The target is an archaeal 16S rRNA aminocarboxypropyltransferase: MRIGYVYLHQDDPAKSTMKKLQKFKMAEQINRDRMGGYVVLRYDADRTLLPDDRSAVERKGICIIEGSWNLGDLLGSYRKGIERKLPVLMAGNPVNFGKFNKLSSVEAVVGALFITGHIDQAKGMIGKFTWGHTFIELNMELFKSYSACQTMEDLENVYLEFDIDPNI

The starting design is an 82-residue minibinder: MSDEEVQKLIDELLESTRKNYKFMREAKKLREEGKITEEEETELKAKARGELAEEIEADKKYMTDKQKKEMWKKLRKEMEKH

Computed backbone of the complex, before any changes:
């Protein structure tokens, strides 16, 4: 499964989870003109990623936009590909531990891989991070439930079951 | 395991979560006081979080799927307080 990332600017590039994965040949930096055909993870997408997106993910791969937004970078100019947002997940990363939806880039990609059935790749990628096991354990019950969803109604029922407000 | 015994396990996990957050706050205070480095603080916090994750994983072996979901909801609400 190809994992692409479009790198904007980050206050400390040494903290980039995608650049770390690239060193292990698990992710590839791409330009925005190469985003076509990727499933692009965006928090502001209209559609939520579901297991039936597996075929789209397998066709080209998953892309994420990583970095700190600055005055010269407009997220609107990066609207390409098959855009999806993740269902609610809990962050395991050191900065946002225990918070909903404050995911690092690797957590977002790993969440997408888990939901679309690419579990071995997801575990291999998050395993490069000392907190990776924590992220998996915090979200395992959600991953099991999300992976069984076929429709948005199924996802809404999961949110009710877990007492999750989807608008957080 | 009985419903009562599982509830006791969940209560113990919630207490472990509170202690884990307290420990992480203490590590941050030590770094701010110059008693440990930023790297040492990061390592201590990562270890504490990993230990909590291992406890959760171990306790789930005694739970039904319904009980695991209840455990998750209670843990999430506890974490939200911090």
């Amino acid at each position: 499964m190809r994992i692409g990332y479009v790198y904007l600017h980050q206050d400390d590039p040494a903290k980039s989870t995608m650049k770390k994965l690239q060193k292990f040949k698990m992710a590839e930096q791409i330009n925005r003109d190469r985003m076509g055909g990727y499933v692009v993870l965006r928090y502001d997408a209209d559609r939520t990623l579901l297991p039936d997106d597996r075929s789209a993910v397998e066709r080209k791969g998953i892309c994420i936009i990583e970095g700190s937004w600055n005055l010269g970078d407009l997220l609107g100019s990066y609207r390409k590909g098959i855009e999806r947002k993740l269902p609610v997940l809990m962050a395991g990363n050191p900065v946002n531990f225990g918070k909903f939806n404050k995911l690092s880039s690797v957590e977002a990609v790993v969440g997408a891989l888990f939901i679309t059935g690419h579990i071995d790749q997801a575990k291999g990628m998050i395993g490069k991070f000392t907190w990776g096991h924590t992220f998996i354990e915090l979200n395992m019950e959600l991953f099991k439930s999300y992976s069984a969803c076929q429709t948005m109604e199924d996802l809404e029922n999961v949110y009710l079951e877990f007492d999750i407000d989807p608008n957080i | 395991m009985s419903d009562e015994e599982v509830q006791k396990l969940i209560d113990e996990l919630l207490e472990s979560t509170r202690k884990n957050y307290k420990f992480m706050r203490e590590a941050k205070k030590l770094r701010e006081e110059g008693k440990i480095t930023e790297e040492e603080e990061t390592e201590l916090k990562a270890k504490a979080r990993g230990e909590l994750a291992e406890e959760i994983e171990a306790d789930k072996k005694y739970m039904t799927d319904k009980q695991k979901k209840e455990m998750w909801k209670k843990l999430r609400k506890e974490m939200e307080k911090h």

The site combines a helical stretch of the target, bearing His133, Thr134, Leu138 and the acidic Glu137 and Glu141, with loops that present Met90, Pro94, Phe97, Phe100 and Trp131. Target Glu161 and Phe162 lie on another helix. The binder's helix 1 meets target Phe97, helix 2 runs from Pro94 to Glu141, and helix 3 covers the surface around Phe100 and Phe162.

All structures and binding outcomes here are a model's predictions, not measurements. Each candidate is made from, and compared with, the best design so far, called the reference.

## Candidate 1: Ala53 to Arg

Binder Ala53, in helix 2, rests against target Thr134 and Glu137. If Ala53 to Arg is engineered into this binder, the target is predicted to find it a far looser partner. The variant cannot be placed on the target with confidence, so its contacts are unknown. A long, charged side chain probably fits poorly this close to the target helix, even with a glutamate nearby. Ala53 stays.

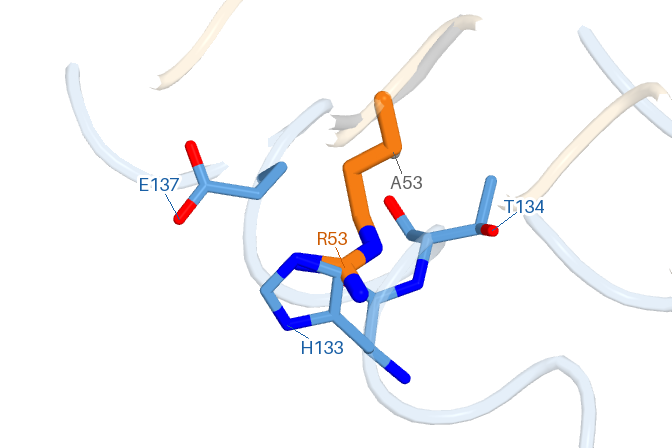
Ala53 to Arg overlaid on the earlier design's pose, with the old side chain gray, the new one orange, and target His133, Thr134 and Glu137 blue. Here and below, any dashes link polar atoms that lie close in one sampled model; the discussion ignores those that don't recur across predictions.

## Candidate 2: Lys61 to Glu

Binder Lys61, in helix 2, has no persistent contact with the target. The Lys61 to Glu mutant is expected to bind much less avidly than the reference. Glu61 makes no stable contact either, but neighbouring Lys60 loses its salt bridge to target Glu137. The charge reversal may make this part of the helix less attractive to the target's acidic surface, since charges interact without touching. Lys61 is retained.

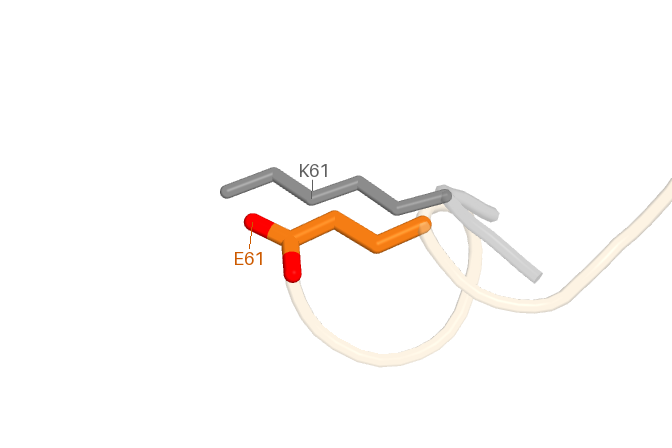
Lys61 to Glu, with no target residue near enough to be drawn.

## Candidate 3: Glu57 to Lys

Binder Glu57, in helix 2, hydrogen-bonds to target His133 and lies against the similarly charged Glu137. Modelling of Glu57 to Lys against the target places it above the reference. Lys57 gives up the hydrogen bond and still touches Glu137. Elsewhere, binder Glu38 gains a salt bridge to target Lys15, the binder's Gly50 backbone hydrogen-bonds to His133, and binder Met79 meets target Phe97. Lys57 itself forms no salt bridge, so relief of charge repulsion is the likely benefit. This candidate becomes the reference.

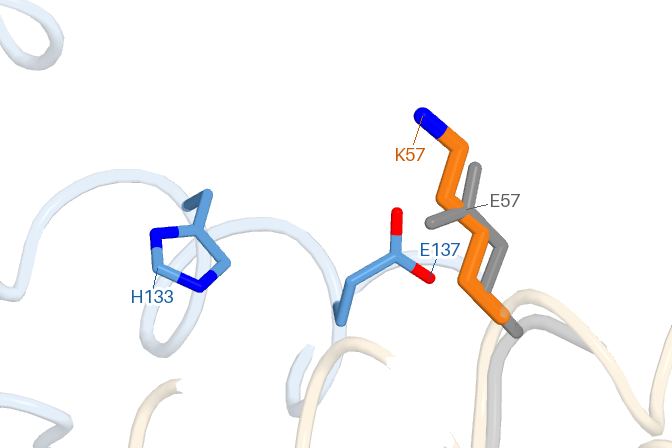
Glu57 to Lys, with target His133 and Glu137.

## Candidate 4: Lys68 to Arg

Binder Lys68, in helix 3, touches target Glu141 and sits near the positive charge of target Lys144. With Lys68 to Arg built in, the target is predicted to find the binder an essentially unchanged partner. Arg68 has the same two neighbours, and presumably the same balance of attraction and repulsion. The swap is not carried forward.

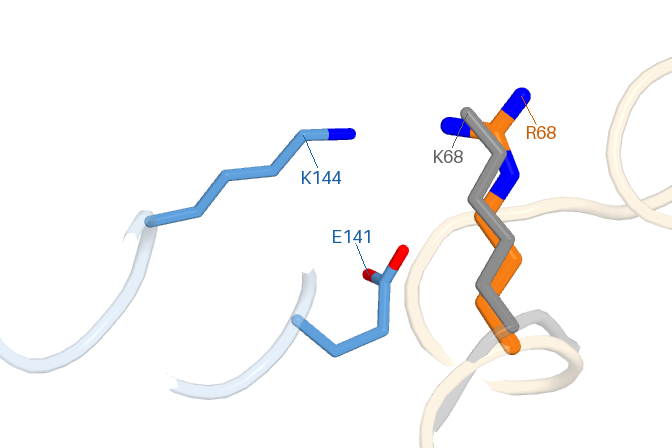
Lys68 to Arg, with target Glu141 and Lys144.

## Candidate 5: Leu52 to Asp

Binder Leu52, in helix 2, only grazes target Phe97. The Leu52 to Asp mutant is expected to bind far less avidly than the reference. No reliable bound arrangement emerges, leaving the cause uncertain. A carboxylate is costly to shield from water beside an aromatic ring, and aspartate also supports a helix less well than leucine. Leu52 stays.

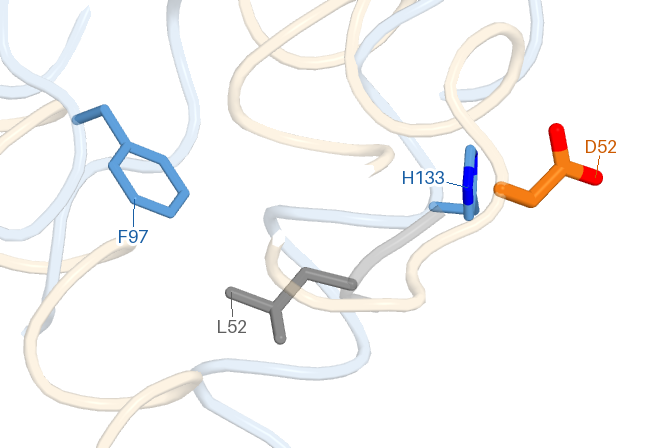
Leu52 to Asp overlaid on the earlier design's pose, with target Phe97 and His133.

## Candidate 6: Glu54 to Met

Binder Glu54, in helix 2, makes marginal contact with target His133. Modelling places Glu54 to Met about level with the reference. Met54 finds no lasting partner on the target, which suggests that the glutamate contributes little and that a flexible nonpolar chain has nothing to grip here. The reference is unchanged.

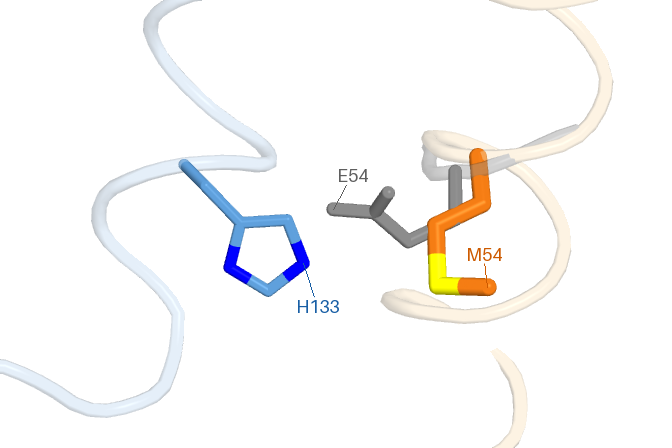
Glu54 to Met, with target His133.

## Candidate 7: Thr42 to Tyr and Glu54 to Asp

Both swaps fall in the binder's helix 2, where Thr42 touches target Pro94 and Glu54 brushes target His133. If the pair is introduced, the target is predicted to find the binder a tighter partner. Tyr42 keeps the Pro94 contact and adds packing and a hydrogen bond with target Trp131, while Asp54 hydrogen-bonds to His133. Binder Ala46 now also rests on Trp131, and binder Lys60 on target Glu141.

The larger tyrosine plausibly spans the two target loops, and the shorter acid may be better positioned for the histidine. Neither swap is tested alone, so the gain belongs to the pair. Both enter the reference.

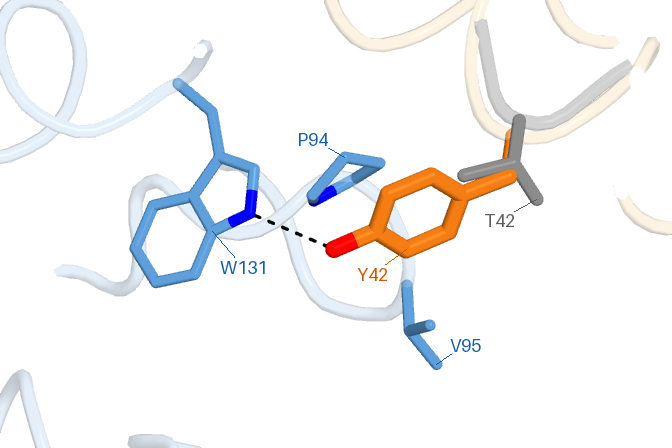
Thr42 to Tyr, with target Pro94, Val95 and Trp131.

## Candidate 8: Arg49 to Thr

Binder Arg49, in helix 2, hydrogen-bonds to the backbone of target Pro94 and lies against Phe97. The Arg49 to Thr mutant is expected to bind more avidly than the reference. Thr49 loses the hydrogen bond but keeps the Phe97 contact. Binder Met24 and Leu52 now close on that same ring, and binder Tyr42 reaches target Val95. A compact side chain seems to let its neighbours settle around the loop, outweighing the lost bond. Thr49 is carried forward.

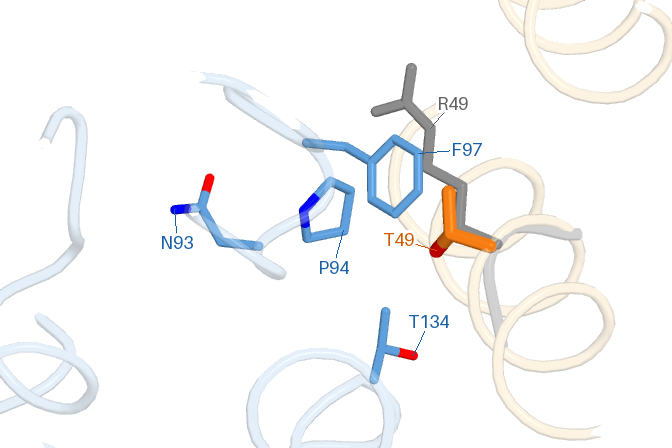
Arg49 to Thr, with target Asn93, Pro94, Phe97 and Thr134.

## Candidate 9: Ile56 to Leu

Binder Ile56, in helix 2, leans on target Glu137. The computed ranking puts Ile56 to Leu roughly level with the reference. Leu56 touches both Glu137 and target Leu138, and binder Lys60 gains a hydrogen bond to the Glu137 backbone. These additions bring no evident benefit, perhaps because the two isomers fill the space about equally well. Ile56 remains.

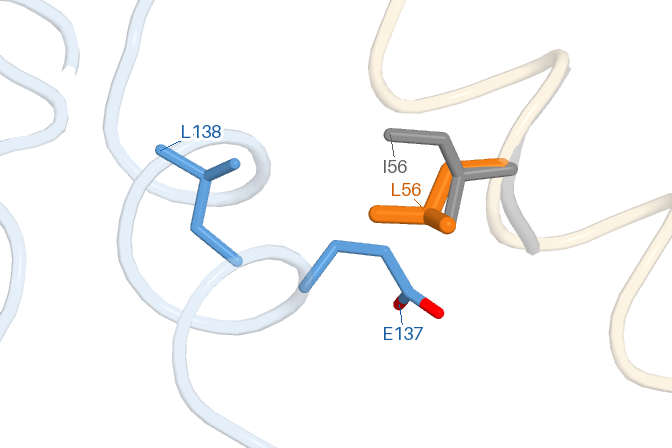
Ile56 to Leu, with target Glu137 and Leu138.

## Candidate 10: Trp72 to Asn

Binder Trp72, in helix 3, nestles among target Met90, Phe100, Leu142, Phe162 and Ile164 and hydrogen-bonds to the Leu138 backbone. If Trp72 to Asn is engineered in, the target is predicted to find the binder much the same partner.

Asn72 keeps the backbone bond and the Phe162 contact, loses the other nonpolar contacts, and both touches and hydrogen-bonds to target Glu141. Binder Arg76 gains a hydrogen bond to the Phe162 backbone, while binder Lys77 and Ala46 meet target Asp163 and Pro94, respectively. These new interactions may offset the loss of the ring. The reference keeps Trp72.

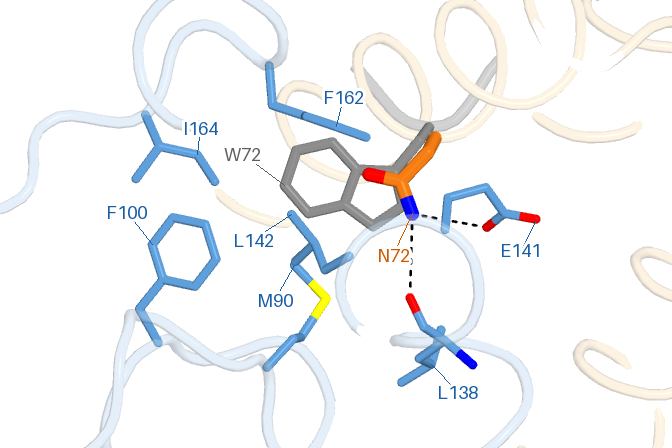
Trp72 to Asn, with target Met90, Phe100, Leu138, Glu141, Leu142, Phe162 and Ile164.

## Candidate 11: Lys69 to His

Binder Lys69, in helix 3, lies along target Glu161 and Phe162 and forms a salt bridge with the glutamate. The Lys69 to His mutant is expected to bind about as well as the reference. His69 hydrogen-bonds to Glu161 and still touches Phe162, so the salt bridge appears replaceable. The swap is not adopted.

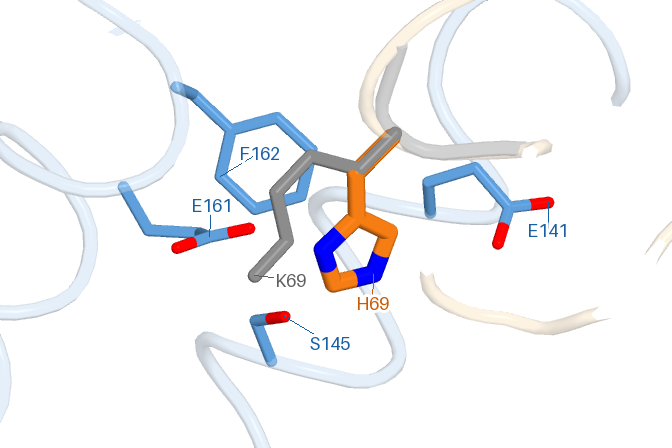
Lys69 to His, with target Glu141, Ser145, Glu161 and Phe162.

## Candidate 12: Ala46 to Leu

Binder Ala46, in helix 2, sits against target Trp131. Modelling places Ala46 to Leu about even with the reference. Leu46 reaches target Pro94 and Thr130 as well as Trp131, but binder Tyr42 loses its packing against Trp131, and binder Ala53 its contact with target Glu137. The extra bulk seems to redistribute contact without improving the fit. Ala46 stays.

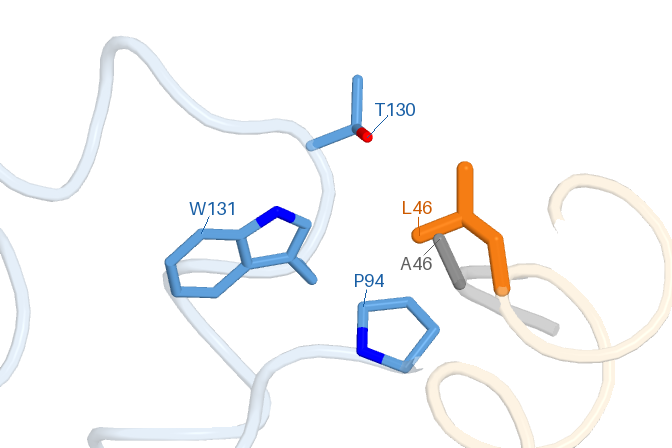
Ala46 to Leu, with target Pro94, Thr130 and Trp131.

## Candidate 13: Trp72 to Phe

Binder Trp72 covers the target's nonpolar patch around Phe100 and Phe162 and bonds to the Leu138 backbone. With Trp72 to Phe in place, the target is predicted to hold the binder about as tightly as before. Phe72 still contacts target Met90, Phe100, Leu142 and Phe162, but loses Ile164 and the hydrogen bond. As with asparagine, the result suggests that the indole ring is dispensable. The reference is unchanged.

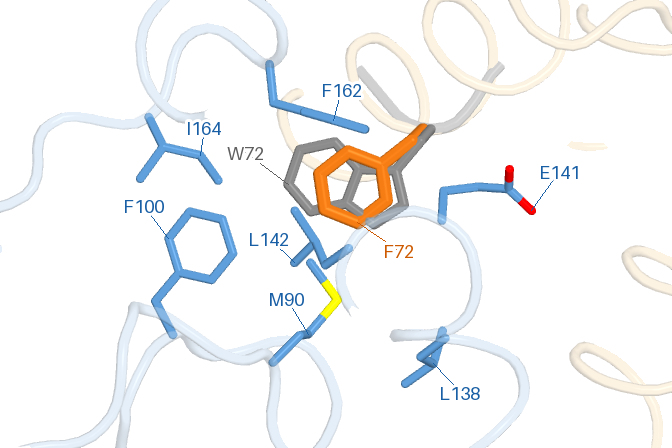
Trp72 to Phe, with target Met90, Phe100, Leu138, Glu141, Leu142, Phe162 and Ile164.

## Candidate 14: Asn20 to Ser and Ala53 to Ile

Binder Asn20, in helix 1, skims target Phe97, and binder Ala53 touches target Thr134 and Glu137. The double mutant is expected to bind much as the reference does. Ser20 has no consistent contact, while Ile53 keeps both of alanine's partners and, along with binder Met79, reaches target Leu138. In exchange, binder Met24, Gly50 and Ile56 lose their respective interactions with target Phe97, His133 and Glu137.

Gains and losses may cancel, though the two swaps cannot be separated. Position 53 accepts some nonpolar bulk in this setting, so arginine's penalty more likely reflects its length or charge. Neither swap is kept.

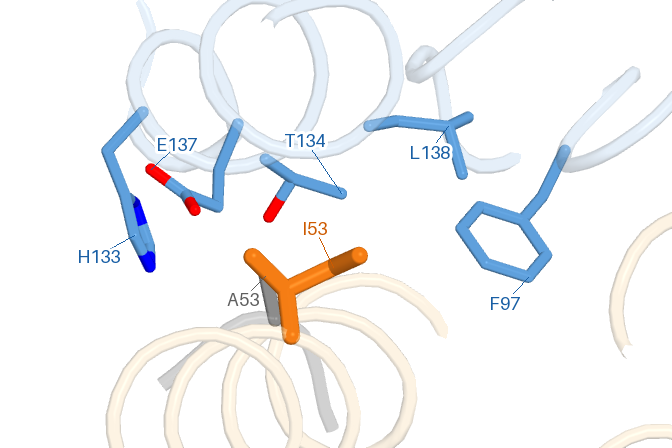
Ala53 to Ile, with target Phe97, His133, Thr134, Glu137 and Leu138.

## Candidate 15: Tyr21 to Phe

Binder Tyr21, in helix 1, presses against target Phe97 and hydrogen-bonds to its backbone. The computed ranking sets Tyr21 to Phe about level with the reference. Phe21 keeps the ring contact without the bond, implying that the hydroxyl adds little, perhaps because water satisfies the backbone equally well. Tyr21 remains.

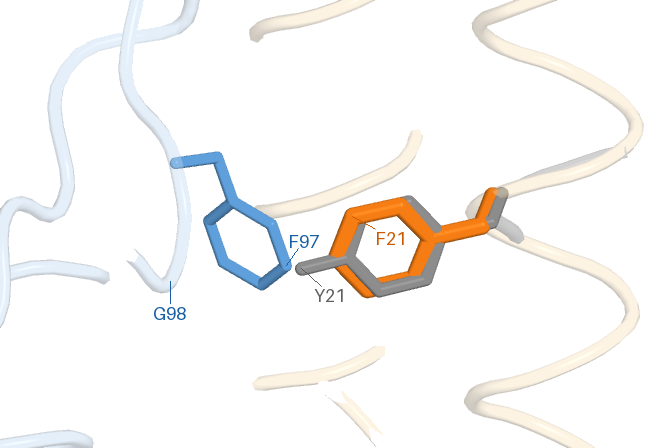
Tyr21 to Phe, with target Phe97 and Gly98.

## Candidate 16: Tyr21 to Ile and Lys69 to Ile

Binder Tyr21 engages target Phe97, while binder Lys69 touches target Phe162 and pairs with Glu161. If both swaps are made, the target is predicted to find the binder a largely unchanged partner. Ile21 has no sustained contact, and Ile69 lies against Glu161 and Phe162 without a salt bridge. The contacts do not explain why these losses cost so little, though other binder residues around Phe97 may suffice. Neither swap is carried forward.

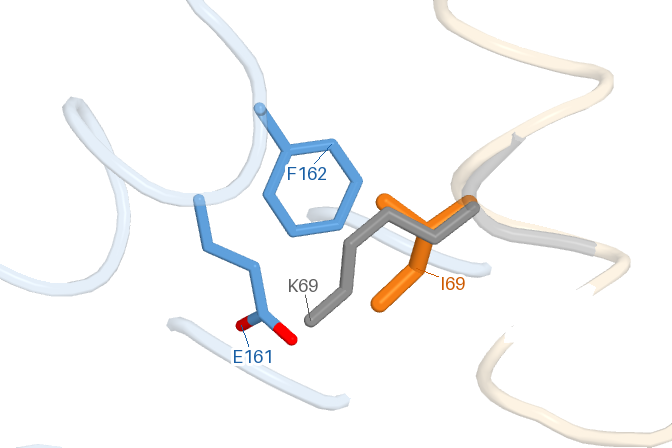
Lys69 to Ile, with target Glu161 and Phe162.

## The highest-ranked design

The best design carries Thr42 to Tyr, Arg49 to Thr, Glu54 to Asp and Glu57 to Lys, and its predicted binding ranks far above that of the start: MSDEEVQKLIDELLESTRKNYKFMREAKKLREEGKITEEEEYELKAKATGELADEIKADKKYMTDKQKKEMWKKLRKEMEKH

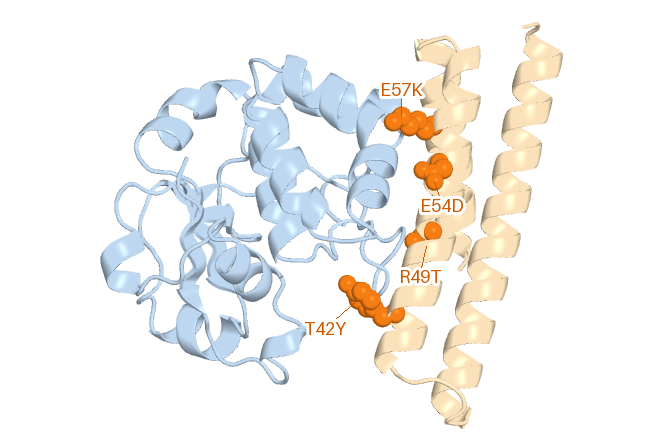
The whole final complex, with the target pale blue, the binder pale orange and the side chains that differ from the start as orange spheres.

## What the predictions favor

The final interface is modelled with confidence, and every swap that shifts the ranking lies in the binder's helix 2. Around target Phe97, the predictions favor a compact threonine at binder position 49 and a nonpolar leucine at 52, with Tyr21, Met24 and Met79 completing the contact. They also favor, as a pair, binder Tyr42 across target Pro94, Val95 and Trp131 and binder Asp54 against target His133.

Near target Glu137 and Glu141, positive charge is preferred: lysine outranks glutamate at binder positions 57 and 61, and binder Lys60 forms salt bridges to both acids. The closely packed binder positions 53 and 56 suit small or medium nonpolar side chains.

Helix 3 supplies broad contact around target Phe162 but is tolerant, accepting Arg at binder position 68, His or Ile at 69, and Phe or Asn at 72 without clear gain or loss. Extra contacts alone, as with leucine at 46 or 56, need not improve predicted binding. The predictions argue against arginine at binder positions 49 and 53, aspartate at 52, and glutamate at 57 or 61.